# Designing a nanobody against an alphaproteobacterial translation initiation inhibitor

The target is a translation initiation inhibitor from Alphaproteobacteria, possibly one domain of the full protein.

Target sequence: MTRTVITPPEFAGWLNQAKVPLSLVVKHGNTVYVSGIPPVIPNSNELRTDSIAGQVTQVLDNIALCLEAAGSDLSKVLKCTIFAVNAAHFAAINEVYRTYFPTDPPARTFCTVASWPAPFDVEIECIAAC

Starting nanobody, numbered sequentially along the chain: EVQLVESGGGLVQAGGSLRLFCAASGFTISDYNMAWLRQAPGKRREWVALIYTSGNIQYADSVKDRFTISRDNAKNTVSLQMNSLKPEDTAIYFCARAVLNWADLWGQGTQVTVSS

Here is the predicted structure of the unmutated complex.
């Protein structure tokens, strides 16, 4: 099978300045892979940094846009990996996260990282069916 | 060759001020988000200040109202004015070109030491 690289239009400008070797969305067969995505504001290169709840909301909305571009949606997510700068965010992340996955949530890893070179505290990647 | 070179570090007493400079060569800084980060002894590198291509600016809470990032497009430089310095600000300060959620270019860093 041939894999397809998808660039969702809302993030094309943000990705355009990148010389980083990554694709935001890759589709192969009936599976969609979404790169870890920060709380970037769609159609911009700026980040939402107001609160952990606001950041998680933006990240999951961004994932929904990426999945839509690939012919998928949040109900088809199989696995999420959550990266956060501090384990203390676990409860606040869950409060928002559960509103996006209210029943039969996907498989999940929660992991802490030291830092990013930008003012965000959470990033999420996912794998979904389509 | 593409590079970033930091300068302006040194020893300063608590309450004092320093101005750091970052000279970019091989690319135009106004085309990229630019950041200052720091690494204290025994700690991981942490974000300090970010200036977007739009000119919008964000700071880490720990430096907000004390530090000011600015960009001089004519000189192709980024600077960090650091006021009301505390011993906790002691670190190696790095200038970085931010792309997506990563820095793809770093300077070698400049040491700032704040004595009590």
């Amino acid at each position: 099978m041939t894999r397809t690289v998808i660039t969702p239009p809302e993030f094309a400008g943000w990705l355009n300045q990148a010389k980083v070797p990554l694709s935001l969305v890759v589709k192969h067969g009936n599976t969609v892979y979404v790169s870890g995505i920060p709380p970037v504001i769609p159609n911009s290169n700026e980040l939402r940094t107001d609160s952990i709840a606001g950041q998680v909301t933006q990240v999951l909305d961004n994932i929904a846009l990426c999945l839509e571009a690939a012919g998928s949606d949040l109900s088809k997510v199989l696995k999420c990996t959550i990266f956060a700068v501090n384990a203390a965010h676990f409860a606040a992340i869950n409060e928002v996260y559960r509103t996006y996955f209210p029943t039969d949530p996907p498989a999940r890893t929660f992991c802490t990282v030291a830092s990013w070179p930008a003012p965000f505290d959470v990033e999420i990647e996912c794998i979904a069916a389509c | 060759e593409v590079q970033l070179v930091e300068s302006g570090g040194g020893l300063v007493q608590a309450g004092g001020s320093l101005r750091l400079f970052c000279a970019a060569s091989g690319f135009t800084i106004s085309d990229y988000n630019m950041a200052w980060l720091r690494q204290a002894p025994g700690k991981r590198r942490e974000w300090v200040a970010l200036i977007y291509t739009s000119g919008n600016i964000q700071y880490a809470d720990s430096v907000k109202d004390r530090f000011t990032i600015s960009r001089d497009n004519a000189k192709n430089t980024v600077s960090l004015q650091m006021n009301s310095l505390k011993p906790e600000d002691t670190a190696i300060y790095f200038c970085a070109r931010a792309v997506l959620n990563w820095a793809d270019l770093w300077g070698q860093g400049t040491q700032v030491t704040v004595s009590s």

All structures and binding outcomes here are computed predictions, and none comes from an experiment.

## 1. A98L

Swapping in A98L is predicted to make the nanobody a stronger binder. With alanine at this CDR3 position, the model cannot place the binder on the target with any confidence. With leucine it can, and the new side chain just reaches P117 and A118 in a target loop. The contact is light, but a longer aliphatic group plausibly gives the binder a foothold on this nonpolar stretch. The mutant becomes the working design.

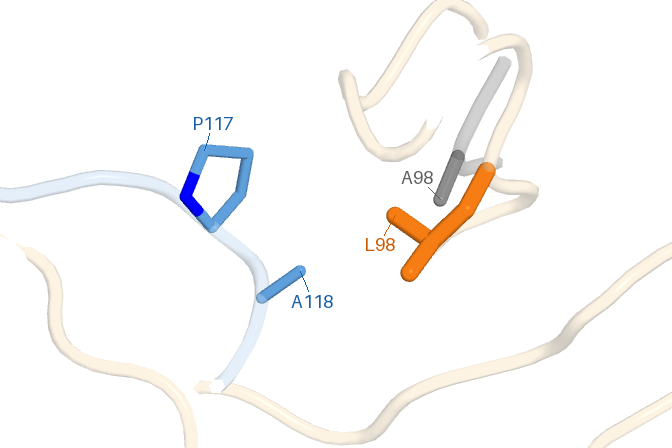
A98L beside target P117 and A118, with the old side chain in gray, the new one in orange and target residues in blue. Each close-up shows one of several predicted models, with close polar atoms joined by dashes; the description keeps to bonds found in a majority of the models.

## 2. W102E

W102E likely leaves complex formation unaffected. The CDR3 tryptophan lies against target W116, whereas glutamate only grazes P117. Giving up an aromatic contact for so little might be expected to cost something, and the contacts do not explain why it is tolerated. The working design keeps W102.

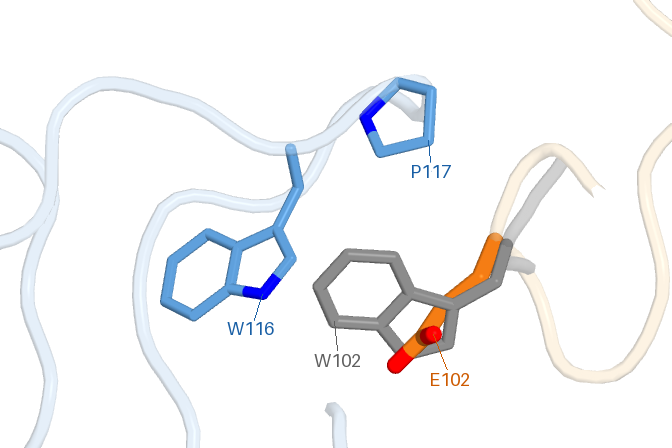
W102E with target W116 and P117.

## 3. Y32W, I57T and N101F

With Y32W, I57T and N101F together, affinity will probably increase. In CDR1, Y32 only brushes Q17 on a target helix, while the larger tryptophan rests against it. Position 57 in CDR2 makes no lasting contact as either residue. In CDR3, N101 touches target L47, but phenylalanine spreads across W14, V40, N45, E46, L47 and A118. The binder's framework W47 also settles onto target P117.

More buried surface is a reasonable reading, though no single mutation can take the credit. All three are carried forward.

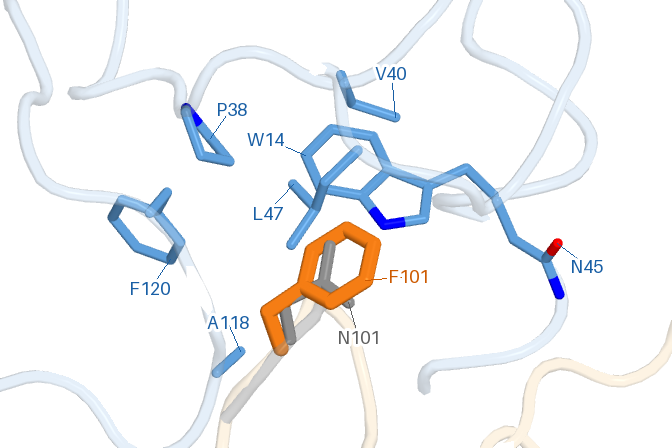
N101F among target W14, P38, V40, N45, L47, A118 and F120.

## 4. L98G

Predicted affinity is greatly diminished by L98G. The leucine's light contact with target P117 and A118 goes, and the model no longer finds a reliable binding mode. Together with the original alanine, this suggests that position 98 needs some nonpolar bulk, perhaps to support CDR3 as much as to touch the target. Glycine may also loosen the loop. L98 stays.

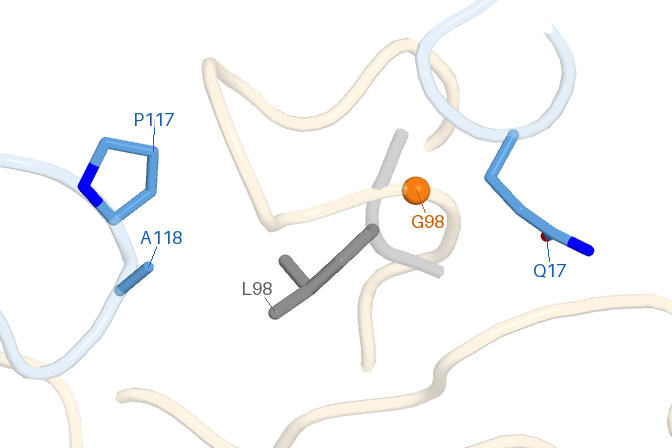
L98G near target Q17, P117 and A118.

## 5. F101E

The binding outlook for F101E is likely positive. Glutamate gives up the phenylalanine's broad contact, from target W14 to L47 and A118, and lies against P38 and F120 instead. Binder L98 and A103 both gain contact with target P117.

The carboxylate sits close to target E123, a like charge, so the result is hard to explain from this side chain alone. CDR3 as a whole may seat better against the P117 loop. E101 joins the working design.

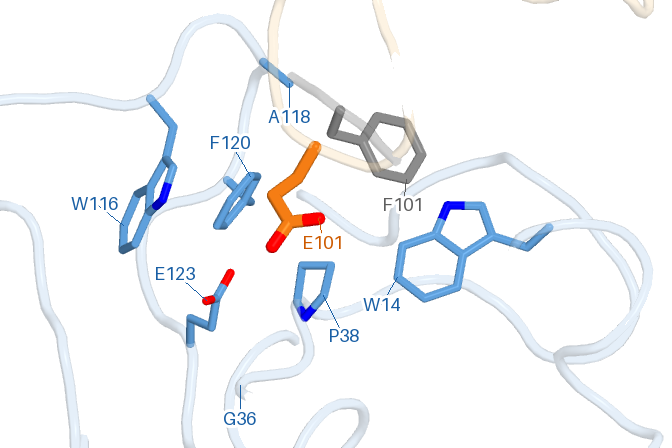
F101E among target W14, G36, P38, W116, A118, F120 and E123.

## 6. W102I

Putting in W102I leaves a much weaker binder in the prediction. Tryptophan now covers target W116 and P117. Isoleucine leaves both and meets target V20, which binder V99 stops touching. Since glutamate was tolerated here in an earlier background, the loss of the ring may not be the whole story; a β-branched residue could also disturb the shape of CDR3. We keep W102.

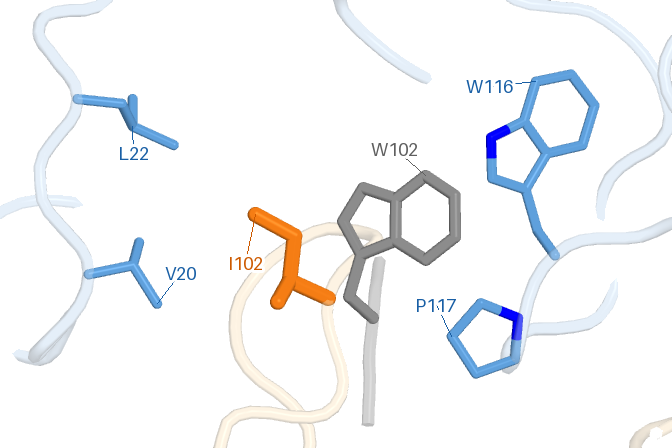
W102I with target V20, L22, W116 and P117.

## 7. Y52R

Y52R likely disfavors complex formation, and strongly. The CDR2 tyrosine lies along target E46 and hydrogen bonds to the backbone of target L47. With arginine, no dependable placement of the binder emerges. An acidic neighbor might seem to invite a positive charge, but the long, flexible side chain apparently cannot replace the ring's fit. Y52 remains.

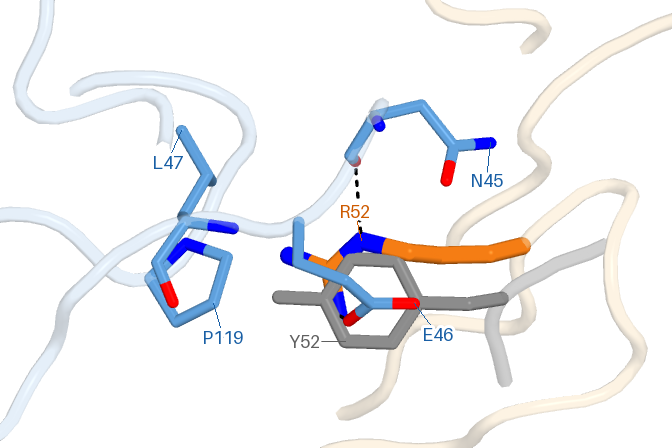
Y52R beside target N45, E46, L47 and P119.

## 8. N33L

With N33L, affinity will probably fall sharply. The CDR1 asparagine hydrogen bonds to target N45, including its backbone. Leucine is similar in size, but its side chain cannot form hydrogen bonds and keeps no stable hold on the target. That points to the amide as the useful feature, and N33 is retained.

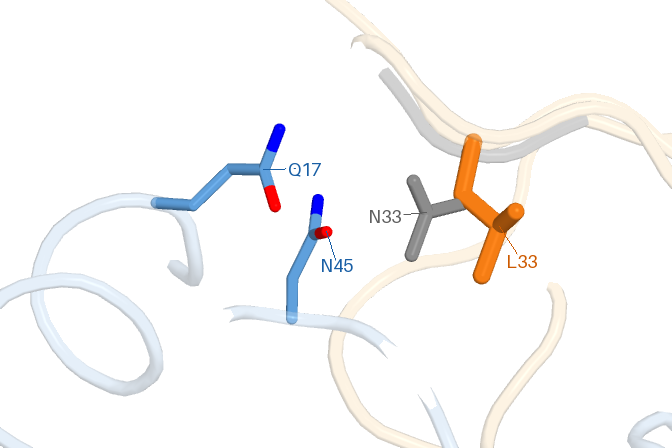
N33L with target Q17 and N45.

## 9. N33D, Q58E and E101F

Predicted affinity is diminished by N33D, Q58E and E101F in combination. Aspartate at 33 loses the hydrogen bonds to target N45 and only skims it and Q17. In CDR2, glutamate at 58 preserves the glutamine's hydrogen bond to target T49 and adds contact with P119. Phenylalanine at 101 leaves P38 and F120 for W14, V40, E46, L47 and A118, while binder W102 comes off target P117.

The blame cannot be divided, although phenylalanine has already fared worse than glutamate at 101, and aspartate lacks asparagine's hydrogen bond donor. None of these mutations is kept.

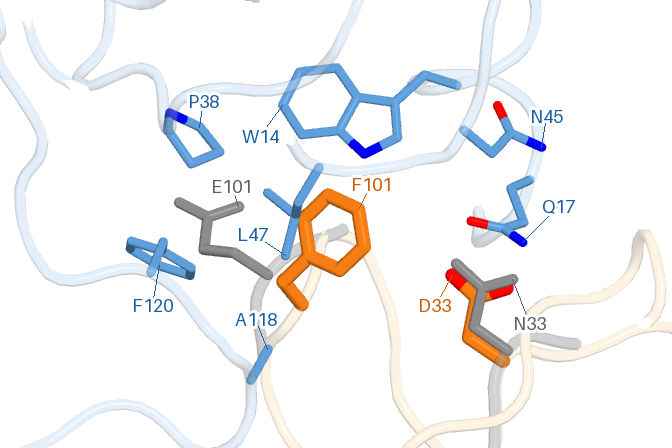
E101F and N33D with target W14, Q17, P38, N45, L47, A118 and F120.

## 10. Y52Q

For Y52Q, the binding outlook is likely negative. Locally, glutamine looks adequate: it keeps the contact with target E46 and the bond to the L47 backbone, and adds a hydrogen bond to E46. Binder L98, V99 and L100 even gain contacts with target A118, W14 and P38, respectively.

But binder N33 and T53 each lose a hydrogen bond to target N45, and binder Q58 loses its bond to T49. The rigid ring may be holding the surrounding polar contacts in register. Tyrosine stays.

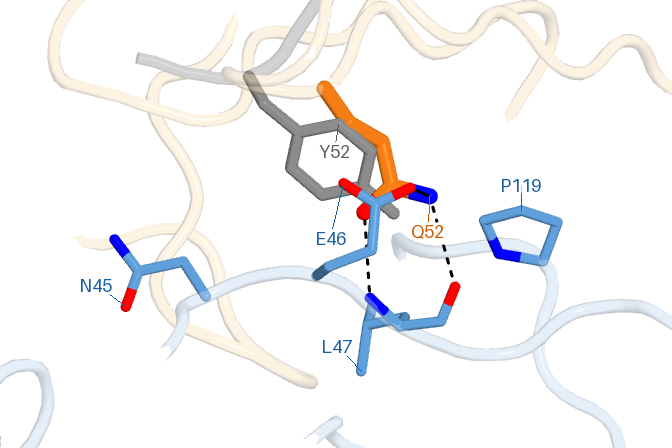
Y52Q beside target N45, E46, L47 and P119.

## 11. N56K

Swapping in N56K should leave an about equally good binder, by prediction. The CDR2 asparagine touches and hydrogen bonds to target E46, and lysine replaces this with a salt bridge. An ion pair often gains little over a neutral hydrogen bond once the cost of shedding water is paid, which may be the case here. The working design keeps N56.

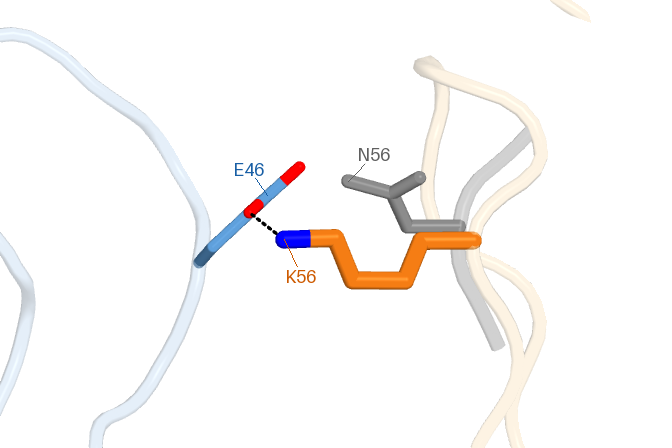
N56K and target E46.

## 12. L50Y

L50Y likely favors complex formation. This CDR2 leucine touches target P119, and tyrosine extends the contact to A118. Binder W47 gains a hydrogen bond to the A118 backbone, and binder V99 moves from target V20 onto W14 and Q17. In exchange, binder Y52 loses its bond to the target L47 backbone and binder L100 leaves target L15.

Aromatic rings sit well against proline, and better coverage of this loop plausibly outweighs the losses. Y50 is carried forward.

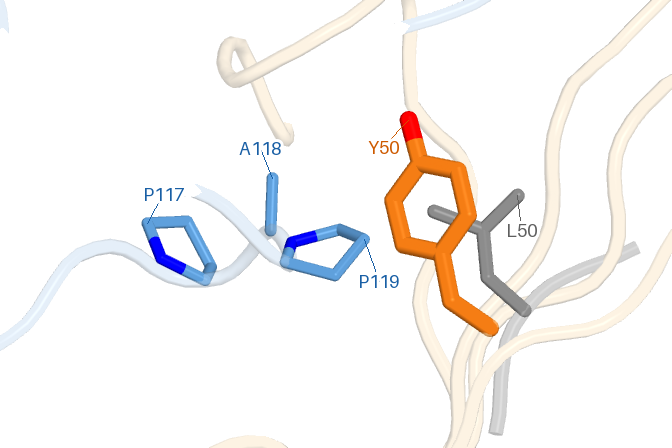
L50Y against target P117, A118 and P119.

## 13. Y50K

In the case of Y50K, affinity will probably drop steeply. The ring's contact with target A118 and P119 is lost, and the model becomes unsure where the binder sits. Both leucine and tyrosine offer this patch a nonpolar surface, whereas lysine would bring a charge with no evident partner. We stay with Y50.

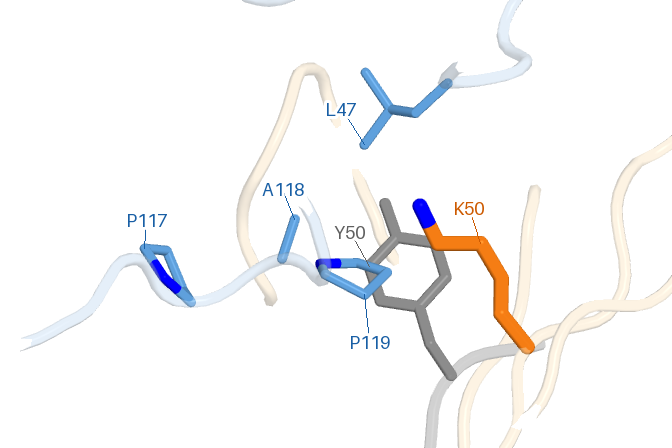
Y50K near target L47, P117, A118 and P119.

## 14. L100F

Predicted affinity is essentially retained with L100F. The CDR3 leucine nestles among target W14, V40, N45 and L47. Phenylalanine holds W14 and V40 but releases the others. The site seems to accept either hydrophobic shape without rewarding the extra size, so L100 remains.

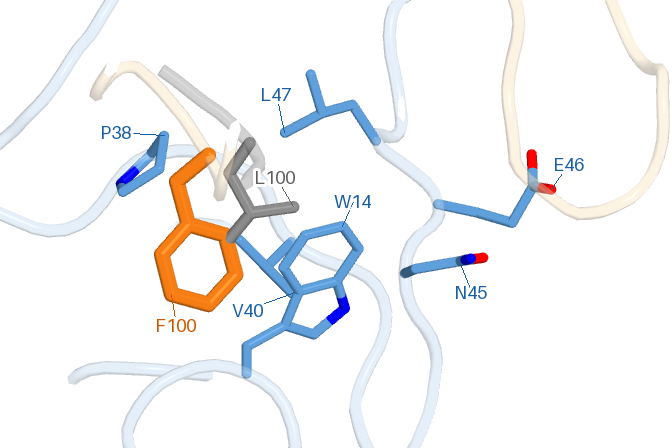
L100F among target W14, P38, V40, N45, E46 and L47.

## 15. N33T

The outlook for N33T is likely very negative. Asparagine bonds to the backbone of target N45, while threonine makes no persistent contact. Binder Y50 picks up contact with P117 and hydrogen bonds to the P117 and A118 backbone, but binder W47 loses its interactions with those residues, and binder W32 leaves target Q17.

Polarity alone is apparently insufficient at 33, where the reach and geometry of the amide seem to matter. N33 stays.

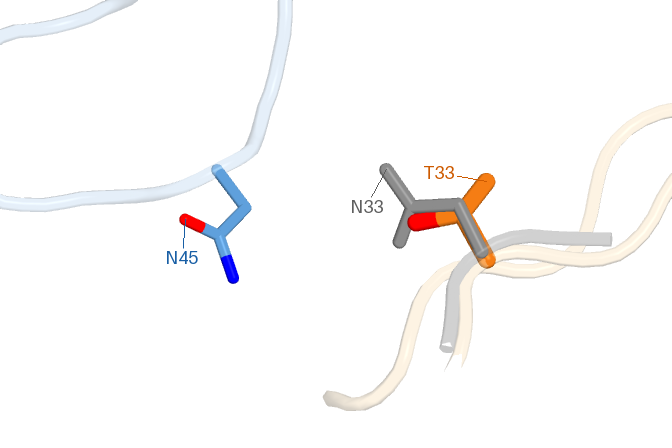
N33T and target N45.

## 16. N56H

Introducing N56H is predicted to leave a far weaker binder. Histidine keeps the hydrogen bond to target E46 and also lies against it, so the local contact does not explain the result. Elsewhere, binder L100 gains target L15 and V20, and binder W102 gains W116. However, binder W47 loses its bond to the A118 backbone, and V99 lifts off target W14 and Q17.

These losses undo gains that came with Y50. Perhaps the rigid ring nudges the binder where flexible lysine could adapt. N56 is kept.

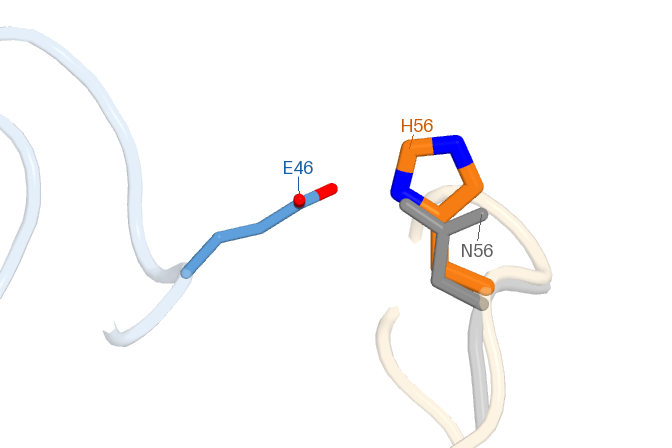
N56H and target E46.

## 17. Y50L, Q58N and E101N

Together, Y50L, Q58N and E101N likely disfavor complex formation by a wide margin. Leucine at 50 keeps target P119 but loses A118. The shorter asparagine at 58 also keeps P119 but no longer reaches T49. Asparagine at 101 holds F120, loses P38, and replaces the like-charge approach to target E123 with a hydrogen bond.

The binder shifts on the target. Its Y52 regains the bond to the L47 backbone, and its N56 and L100 gain contact with E46 and L15, respectively. Meanwhile binder W47 loses P117 and its bond to A118, and V99 loses W14. Relieving the charge clash does not rescue this combination, though its separate effect is unknown. The working design is unchanged.

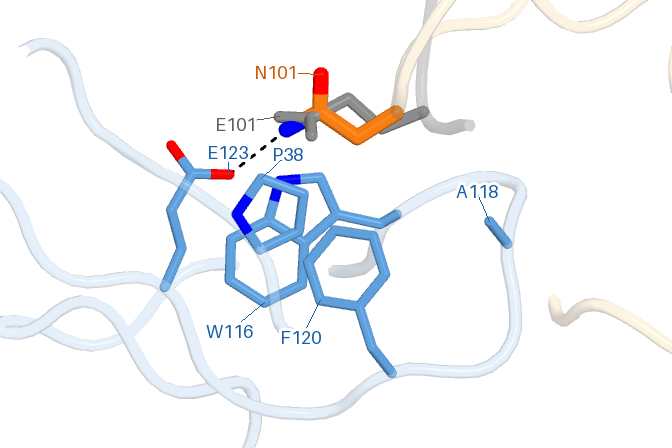
E101N among target P38, W116, A118, F120 and E123.

## 18. N56T, V99L and L100Y

With N56T, V99L and L100Y, affinity will probably decrease a great deal. Threonine at 56 hardly reaches target E46 and loses the hydrogen bond. Leucine at 99 keeps W14 and A18 on the target helix but loses Q17. Tyrosine at 100 keeps W14 and V40, trading N45 and L47 for I37 and P38. Binder W47 again loses its bond to the A118 backbone, and binder W102 leaves target W14.

Larger neighbors in CDR3 may crowd the site, but that cannot be separated from the change at 56. None is carried forward.

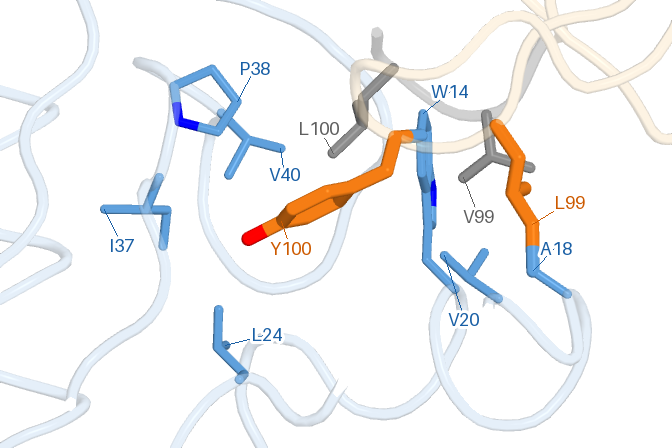
L100Y and V99L among target W14, A18, V20, L24, I37, P38 and V40.

## What this target wants from a binder

The best design is mutant 12, which carries Y32W, L50Y, I57T, A98L and N101E relative to the start. Its predicted binding is far better than the starting nanobody's, and its interface is modelled with confidence.

Final sequence: EVQLVESGGGLVQAGGSLRLFCAASGFTISDWNMAWLRQAPGKRREWVAYIYTSGNTQYADSVKDRFTISRDNAKNTVSLQMNSLKPEDTAIYFCARLVLEWADLWGQGTQVTVSS

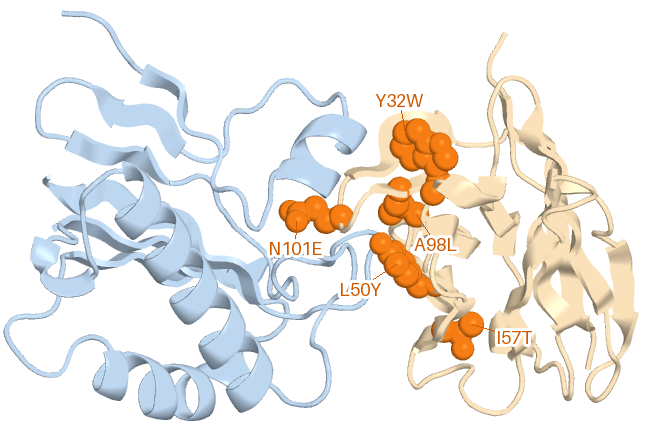
The final complex, with the target in pale blue, the binder in pale orange and side chains that differ from the start as orange spheres.

The predictions favor nonpolar cover for the target's P117–P119 loop. The binder supplies it with leucine at 98, tyrosine at 50, and framework L37 and W47. The hydrogen bond from W47 to the A118 backbone is missing in several mutants predicted to bind much more weakly.

Around target W14, the predictions favor the hydrophobic CDR3 residues V99, L100 and W102, with phenylalanine tolerated at 100. Glutamate is preferred to phenylalanine at 101, against target P38 and F120, despite nearby E123. Binder W32 rests on target Q17, although its contribution was never isolated.

Along target N45–T49, the predictions favor well-placed polar groups: asparagine at binder position 33 for the N45 backbone, tyrosine at 52 against E46 and L47, and asparagine or lysine at 56 for E46. Binder S54 and Q58 add hydrogen bonds to E46 and T49, respectively.

They argue against a very small residue at 98, lysine at 50, arginine or glutamine at 52, leucine or threonine at 33, histidine at 56 and isoleucine at 102. A new local contact is worth little in these models if the rest of the interface slips to accommodate it.